# A minibinder against a flavin reductase family protein

A phenylalanine on a target helix lies at the heart of this site, touched by side chains from two binder strands. The target is a flavin reductase family protein from Pseudomonadota, and the binder is a 75-residue minibinder. All structures and binding changes here are computed predictions, not measurements.

Target sequence: MAKRSYPLAKVYGLIEPGPVVLLATAGKTRPNVMTLSWLMPVEFEPPLLACLLGAGDYSYGLLRKSRECSLNIPAVELAEQVVAVGNCSGREVDKFAAFGLATRPAACVGAPLLEACYASLECKVYDSRMANRYGLFILEVVKAWVDGAVKNPRTLHHRGMGAFMVAGETIRLKSAMK

Starting binder sequence: ESPLLKNPLNRQLVEKTFDELLAKKGFDKSEAELKQVVPKRQEYDGKTYLIVVWLFEYKGKNEYFLAEIPISKNQ

Co-folded model of the target and the binder:
């Protein structure tokens, strides 16, 4: 439950496995949250991530306007909420209230952090030149929080059509790869 | 209201399923106030479904159900 500041140099490892995240934004009158799986590392330093939002997603316009978001990484215990969030639009539904998603203020951005997720990344839009064409945003992670008690997070990985894998064991192999 | 609920077969299925979920999960129907129904159509493995989120208030607290309802391709 208690998250601590996490080194930015290690953030890529949180995203390398390809987990589903909950992307939260500030909103016009209230914050919004969406389920997002099209997300990947781009750069180690500064820590850059690429994500793709559909132009029809409510968060697309909010992210373009505020240029800030949080990426919150759930474990399998939050699977039902992950799907519920992904099946509703924040235009119509206050998803935090509807799905019992407790929030806390971020340190560096206007978007809230989700308490139930084991990790939260505070992000600023670094490059949105391809947002019109592909829904592509390059995000810089400016602050990261991780629950240090979670050693092997059972993250969710979308296979399409509501099928998800749950992350298994982490093994350590002898390697010089970063 | 979703266009999916303009189909009376879909409406009946969605309403019936909500009542069944209330009973199955031990909610007193007289204390449940349905606030919103969010259906979406999904197709996989040649089968068609309504994926439905119900938002309701129960004894002053926000609650929800999420369920999958099989339907025909013409619904």
């Amino acid at each position: 439950m208690a998250k601590r500041s996490y080194p930015l140099a290690k953030v890529y490892g949180l995203i390398e496995p390809g987990p589903v995240v909950l992307l939260a934004t500030a909103g016009k009158t209230r914050p919004n949250v969406m389920t997002l799986s099209w997300l990947m590392p781009v750069e180690f330093e500064p820590p850059l991530l690429a994500c793709l939002l559909g132009a029809g997603d409510y968060s697309y316009g909010l992210l373009r306007k505020s240029r800030e978001c949080s990426l919150n990484i759930p474990a399998v215990e939050l699977a039902e909420q992950v799907v519920a969030v992904g099946n509703c639009s924040g235009r119509e539904v206050d998803k935090f209230a509807a799905f019992g998603l407790a929030t806390r203020p971020a340190a560096c951005v206007g978007a809230p952090l989700l308490e139930a997720c084991y990790a939260s990344l505070e992000c600023k839009v670094y490059d949105s030149r391809m947002a019109n064409r592909y829904g592509l945003f390059i995000l810089e992670v400016v602050k990261a929080w991780v629950d240090g008690a979670v050693k092997n997070p059972r993250t969710l990985h979308h296979r399409g059509m509501g099928a998800f894998m749950v992350a298994g064991e982490t093994i350590r192999l002898k390697s010089a790869m970063k | 209201e979703s266009p999916l609920l303009k189909n009376p077969l879909n409406r009946q299925l969605v309403e019936k399923t909500f009542d069944e979920l209330l009973a199955k999960k031990g909610f007193d129907k007289s204390e449940a106030e349905l606030k919103q129904v969010v259906p979406k159509r999904q197709e996989y493995d040649g089968k068609t479904y309504l994926i439905v989120v119900w938002l309701f208030e129960y004894k002053g607290k926000n609650e929800y159900f999420l369920a999958e309802i099989p339907i025909s391709k013409n619904q």

That phenylalanine is the target's F99, met by the binder's V53 and L55 on strand 2 and Y64 on strand 3. Binder strand 1 reaches the target's N87, C88 and M161. Each variant makes one substitution in the parent, the best binder so far, and is compared with it.

## Strand 1 and the surface around F99

We begin with Q to Y at position 36, where the binder's glutamine only grazes the target loop residues E92 and V93. With this substitution, the predicted association with the target seems to hold. Y36 hydrogen bonds to the E92 backbone and rests against V93, but the binder's Y44 loses contact with target M161, as does Y64 with target A84. Gains and losses may cancel, and the parent stays.

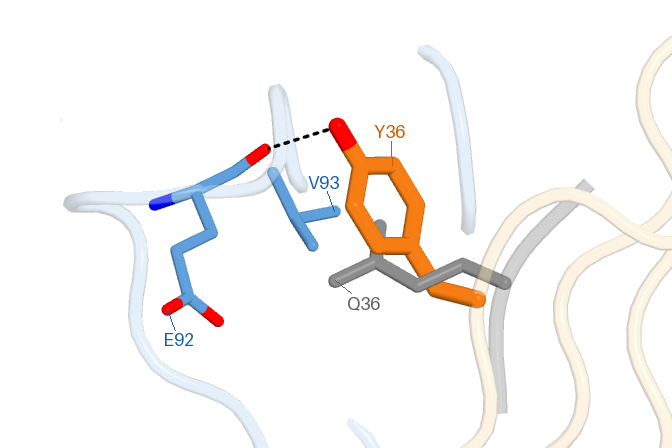
Q to Y at position 36, with the old side chain in gray, the new one in orange and target E92 and V93 in blue. Dashes in these pictures mark polar contacts in a single prediction; the text counts only contacts that most of the models share.

Next is Y to V at position 64, whose ring lies against the target's E80, A84 and F99. When it is applied, contact with the target is expected to weaken sharply. The variant has no reliable modelled placement, so its contacts cannot be read. Valine is probably too short to cover the surface that the ring spans. Y64 stays.

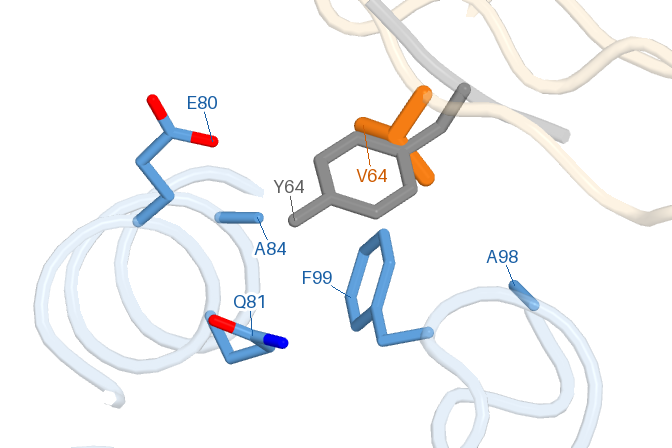
Y to V at position 64, with target E80, Q81, A84, A98 and F99.

The binder's L55 nestles among the target's V93, A98 and F99. For L to F at position 55, the computed binding call is greatly weakened relative to the parent. No dependable bound arrangement emerges. Both side chains are hydrophobic, so the likely difficulty is shape: a broad, rigid ring may not fit where leucine does. The parent keeps L55.

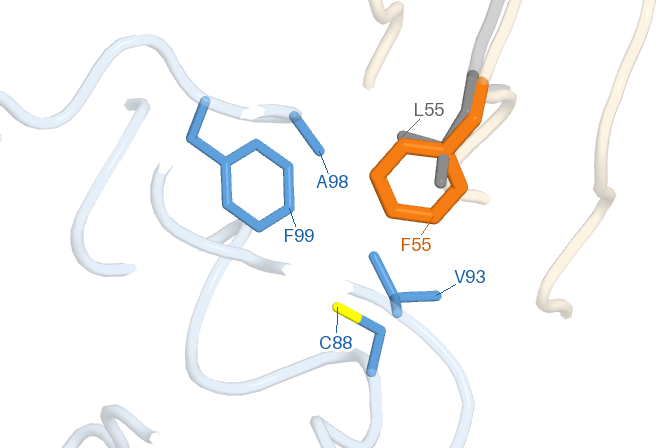
L to F at position 55, with target C88, V93, A98 and F99.

E to D at position 43 shortens a strand 1 side chain that only brushes the target's M161. Its predicted effect on binding is neutral. Aspartate keeps both the negative charge and the marginal contact, so the target presumably sees little difference. The parent is unchanged.

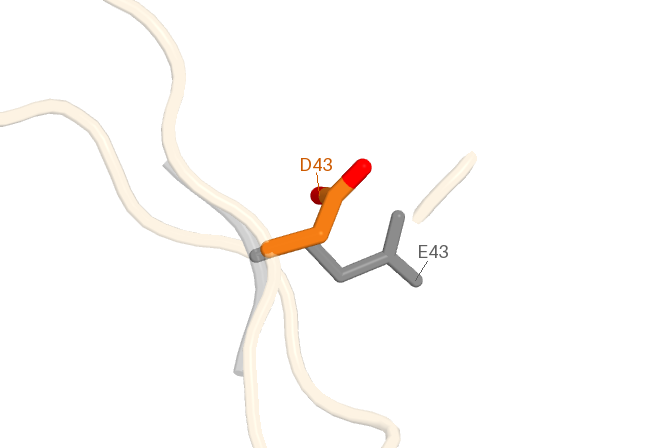
E to D at position 43, with no target residue near enough to draw.

Y to F at position 64 removes the hydroxyl from the ring that meets the target's E80, A84 and F99. The takeaway is that predicted binding improves. F64 retains those partners and adds target Q81. A hydroxyl is costly to bury without a hydrogen-bond partner, so the plain ring may settle more easily against the helical surface. This variant becomes the parent.

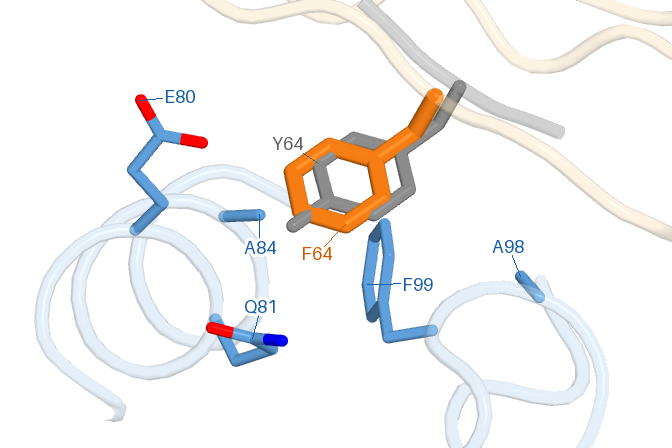
Y to F at position 64, with target E80, Q81, A84, A98 and F99.

## Strands 2 and 3 against the target helices

In this parent, the binder's V53 touches the target's A84, C88 and F99. With V to F at position 53, the binder is predicted to bind less tightly. The ring keeps those contacts and reaches target N87, but its neighbours rearrange. Binder V38 leaves C88, and binder K40 loses both its packing and its hydrogen bond with N87. New contacts from binder Q36 to target S89 and from binder N62 to target A98 apparently fail to compensate. The extra bulk probably shifts strand 1, and V53 stays.

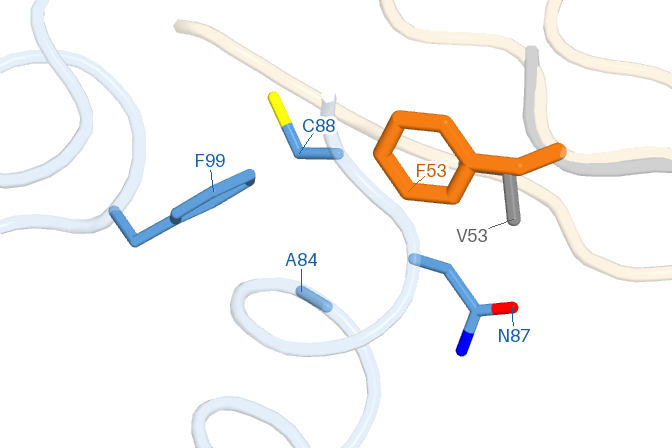
V to F at position 53, with the old binder laid onto the new pose beside target A84, N87, C88 and F99.

F to E at position 64 puts a carboxylate in place of the ring covering the target's E80, Q81, A84 and F99. With this substitution, the modelled association seems to deteriorate severely. The binder cannot be placed with confidence. Losing the ring while bringing a negative charge near E80 is a plausible cause. The parent keeps F64.

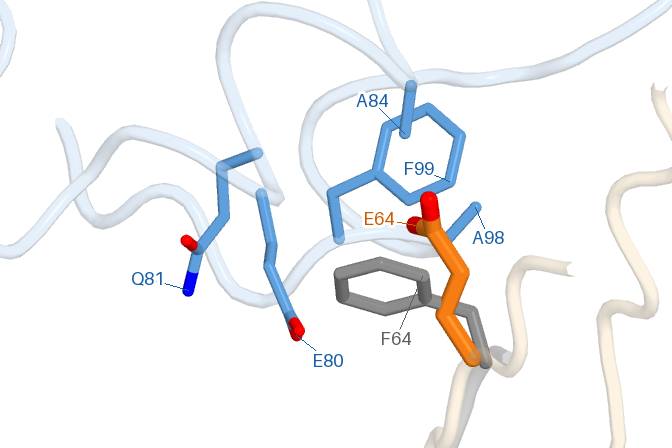
F to E at position 64, laid onto the earlier design's pose, with target E80, Q81, A84, A98 and F99.

V to S at position 53 offers a small polar group to the target's A84, C88 and F99, which valine contacts. When it is applied, predicted binding weakens. Serine only skims target N87 and C88. Elsewhere, binder N62 gains target A98 and binder L66 gains target E80 and A84, but the packing lost at position 53 seems to matter more. The variant is set aside.

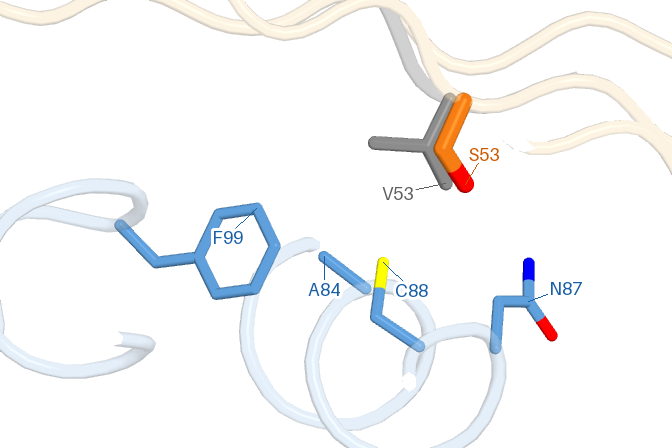
V to S at position 53, with target A84, N87, C88 and F99.

V to T at position 53 replaces the same valine, again beside the target's A84, C88 and F99. The computed binding call is improved relative to the parent. T53 hydrogen bonds to target N87 and stays against C88 and F99, though no longer A84. The binder's N62 and L66 gain the same contacts as with serine, while its K40 stops packing against N87.

Since serine shares those outlying gains, the advantage probably lies in threonine itself. It has valine's branched shape, with a methyl for packing and a hydroxyl for the asparagine amide. T53 is carried forward.

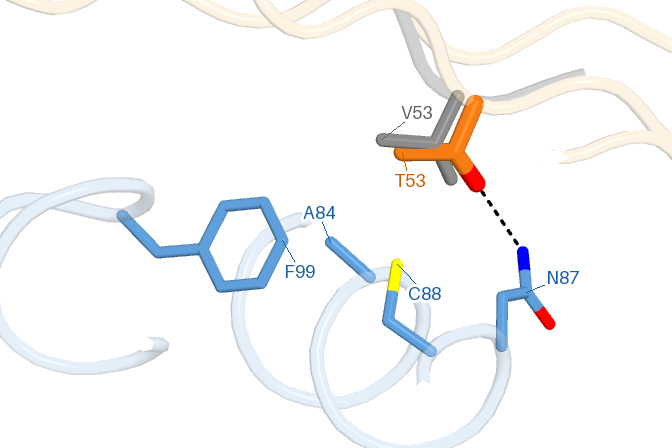
V to T at position 53, with target A84, N87, C88 and F99.

L to I at position 55 moves the branch point of the side chain lying among the target's V93, A98 and F99. Evaluated for its predicted effect on binding, it is favorable. Isoleucine touches the same residues, and binder Q36 gains a hydrogen bond to the backbone of target E92. Branching at the beta carbon suits a strand and may refine the fit, although the local contacts do not explain the gain. This variant becomes the parent.

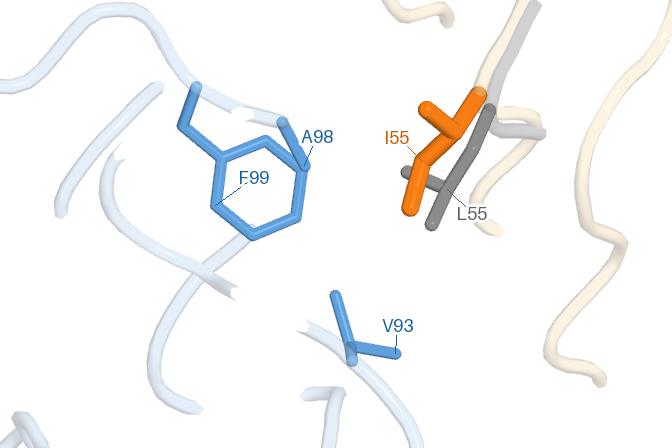
L to I at position 55, with target V93, A98 and F99.

Farther along strand 2, E to K at position 57 reverses the charge of a residue with no lasting target contact. The takeaway is that predicted binding holds steady. Lysine finds no stable partner either, which suggests that charge matters little here. E57 stays.

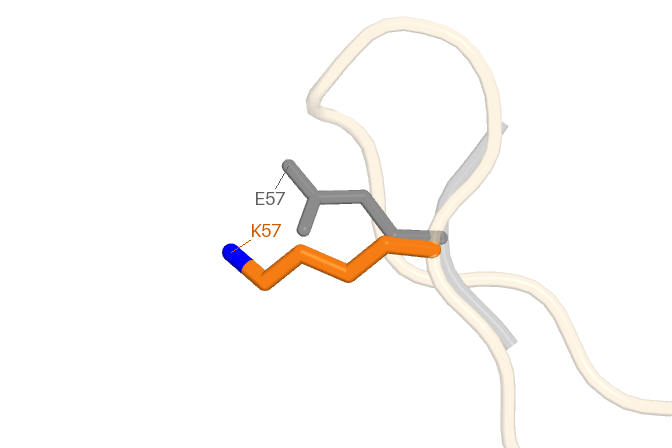
E to K at position 57, with no target residue near enough to draw.

Back on strand 3, the binder's F64 lies across the target's E80, Q81, A84 and F99. With F to H at position 64, the modelled binder appears to bind far less tightly. Histidine hydrogen bonds to E80 but packs only against F99. Binder T53 also loses its bond to target N87, and binder L66 loses E80 and A84. A smaller, polar ring seems a poor replacement for broad hydrophobic coverage, even when it adds a hydrogen bond. F64 is retained.

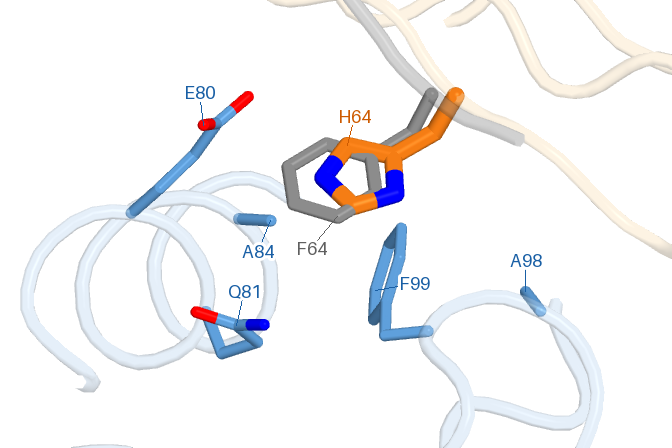
F to H at position 64, with target E80, Q81, A84, A98 and F99.

I to K at position 55 puts a long, charged side chain where isoleucine meets the target's V93, A98 and F99. With this substitution, the predicted association deteriorates greatly. There is no trustworthy complex to inspect, but lysine would probably have to shed water to enter this nonpolar patch, with little in return. The parent keeps I55.

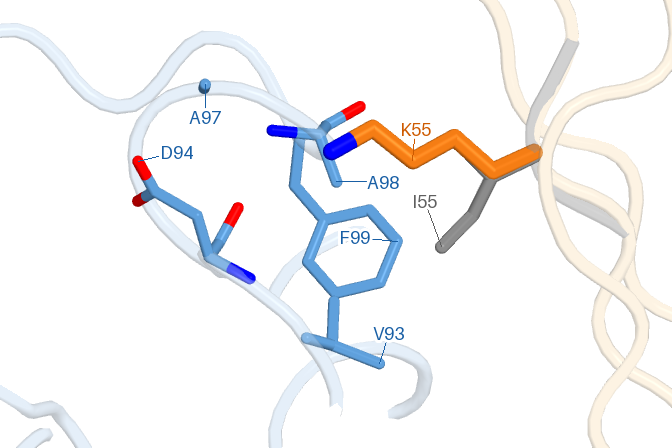
I to K at position 55, laid onto the earlier design's pose, with target V93, D94, A97, A98 and F99.

## Strand 1 and the neighbourhood of N87

The binder's K35, on strand 1, has no persistent contact with the target. When K to T at position 35 is applied, binding is expected to remain about the same. Threonine does not engage the target either, and its general preference for strands brings no evident benefit. The parent stays.

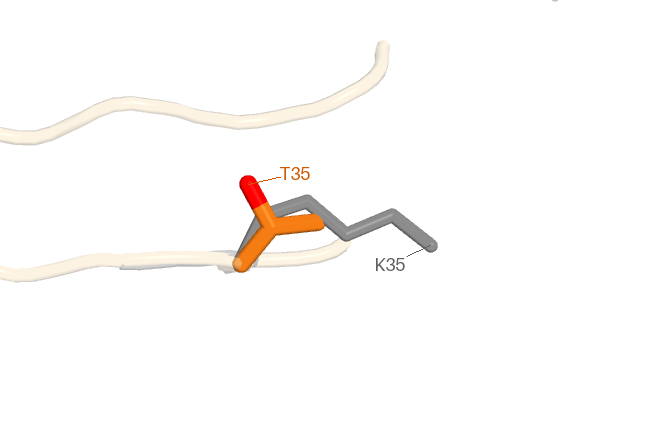
K to T at position 35, with no target residue near enough to draw.

I to Q at position 51 replaces a strand 2 residue that lightly touches the target's N87. The computed binding call is essentially unchanged relative to the parent. Glutamine makes no consistent target contact, so the original touch probably contributes little. I51 remains.

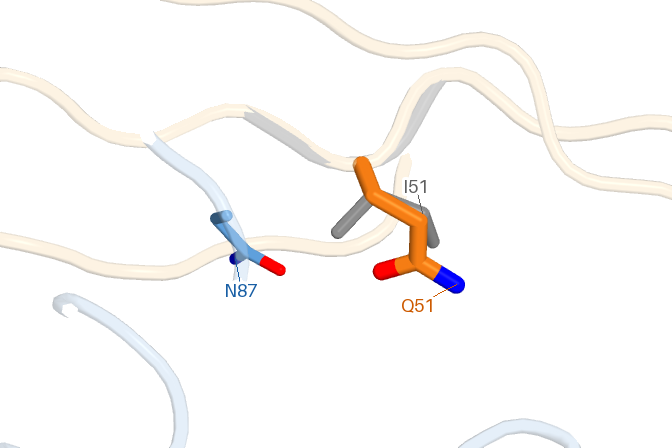
I to Q at position 51, with target N87.

K to N at position 40 alters a lysine that, in this parent, only grazes the target's N87. The predicted effect on binding is neutral. N40 hydrogen bonds to the N87 backbone, but such a bond may merely replace one with water. The substitution is not carried forward.

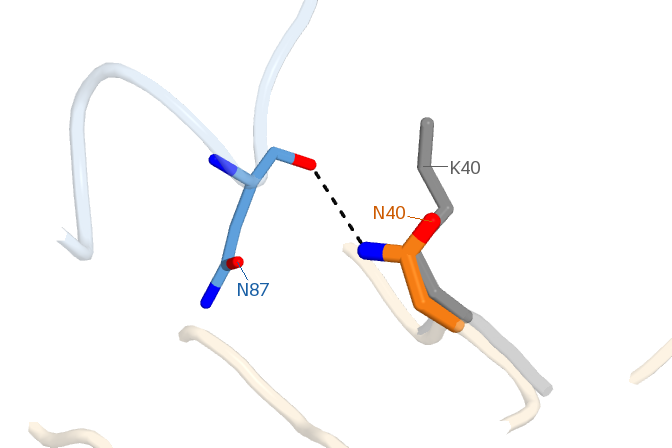
K to N at position 40, with target N87.

## The interface as a whole

The best design combines V to T at position 53, L to I at position 55 and Y to F at position 64. Its predicted binding is far better than that of the start, and its interface is modelled with confidence.

Final binder sequence: ESPLLKNPLNRQLVEKTFDELLAKKGFDKSEAELKQVVPKRQEYDGKTYLIVTWIFEYKGKNEFFLAEIPISKNQ

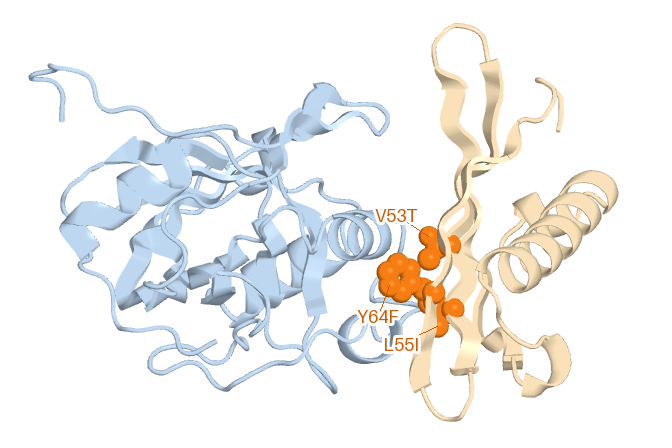
The whole final complex, with the target in pale blue, the binder in pale orange and the side chains that differ from the start as orange spheres.

The predictions favor a closely fitted trio of binder residues around the target's F99. Position 64 calls for a nonpolar aromatic ring that also covers target E80, Q81 and A84. Phenylalanine outranks tyrosine there, while valine, glutamate and histidine fare far worse. Position 55 calls for a medium aliphatic side chain against target V93 and A98, preferably isoleucine, and tolerates neither phenylalanine's bulk nor lysine's charge. Position 53 does best with threonine, which touches target C88 and bonds to N87, whereas serine seems too small and phenylalanine too large.

Around this core, binder L66 meets target E80, V83 and A84, V38 meets C88, and Q42 and Y44 meet M161. The binder's Q36 and N62 bond to the target backbone at E92 and A97, respectively. The substitutions tried at binder positions 35, 36, 40, 43, 51 and 57 make little difference. Overall, the predictions favor snug hydrophobic packing around F99, with hydrogen bonds added only where that packing survives.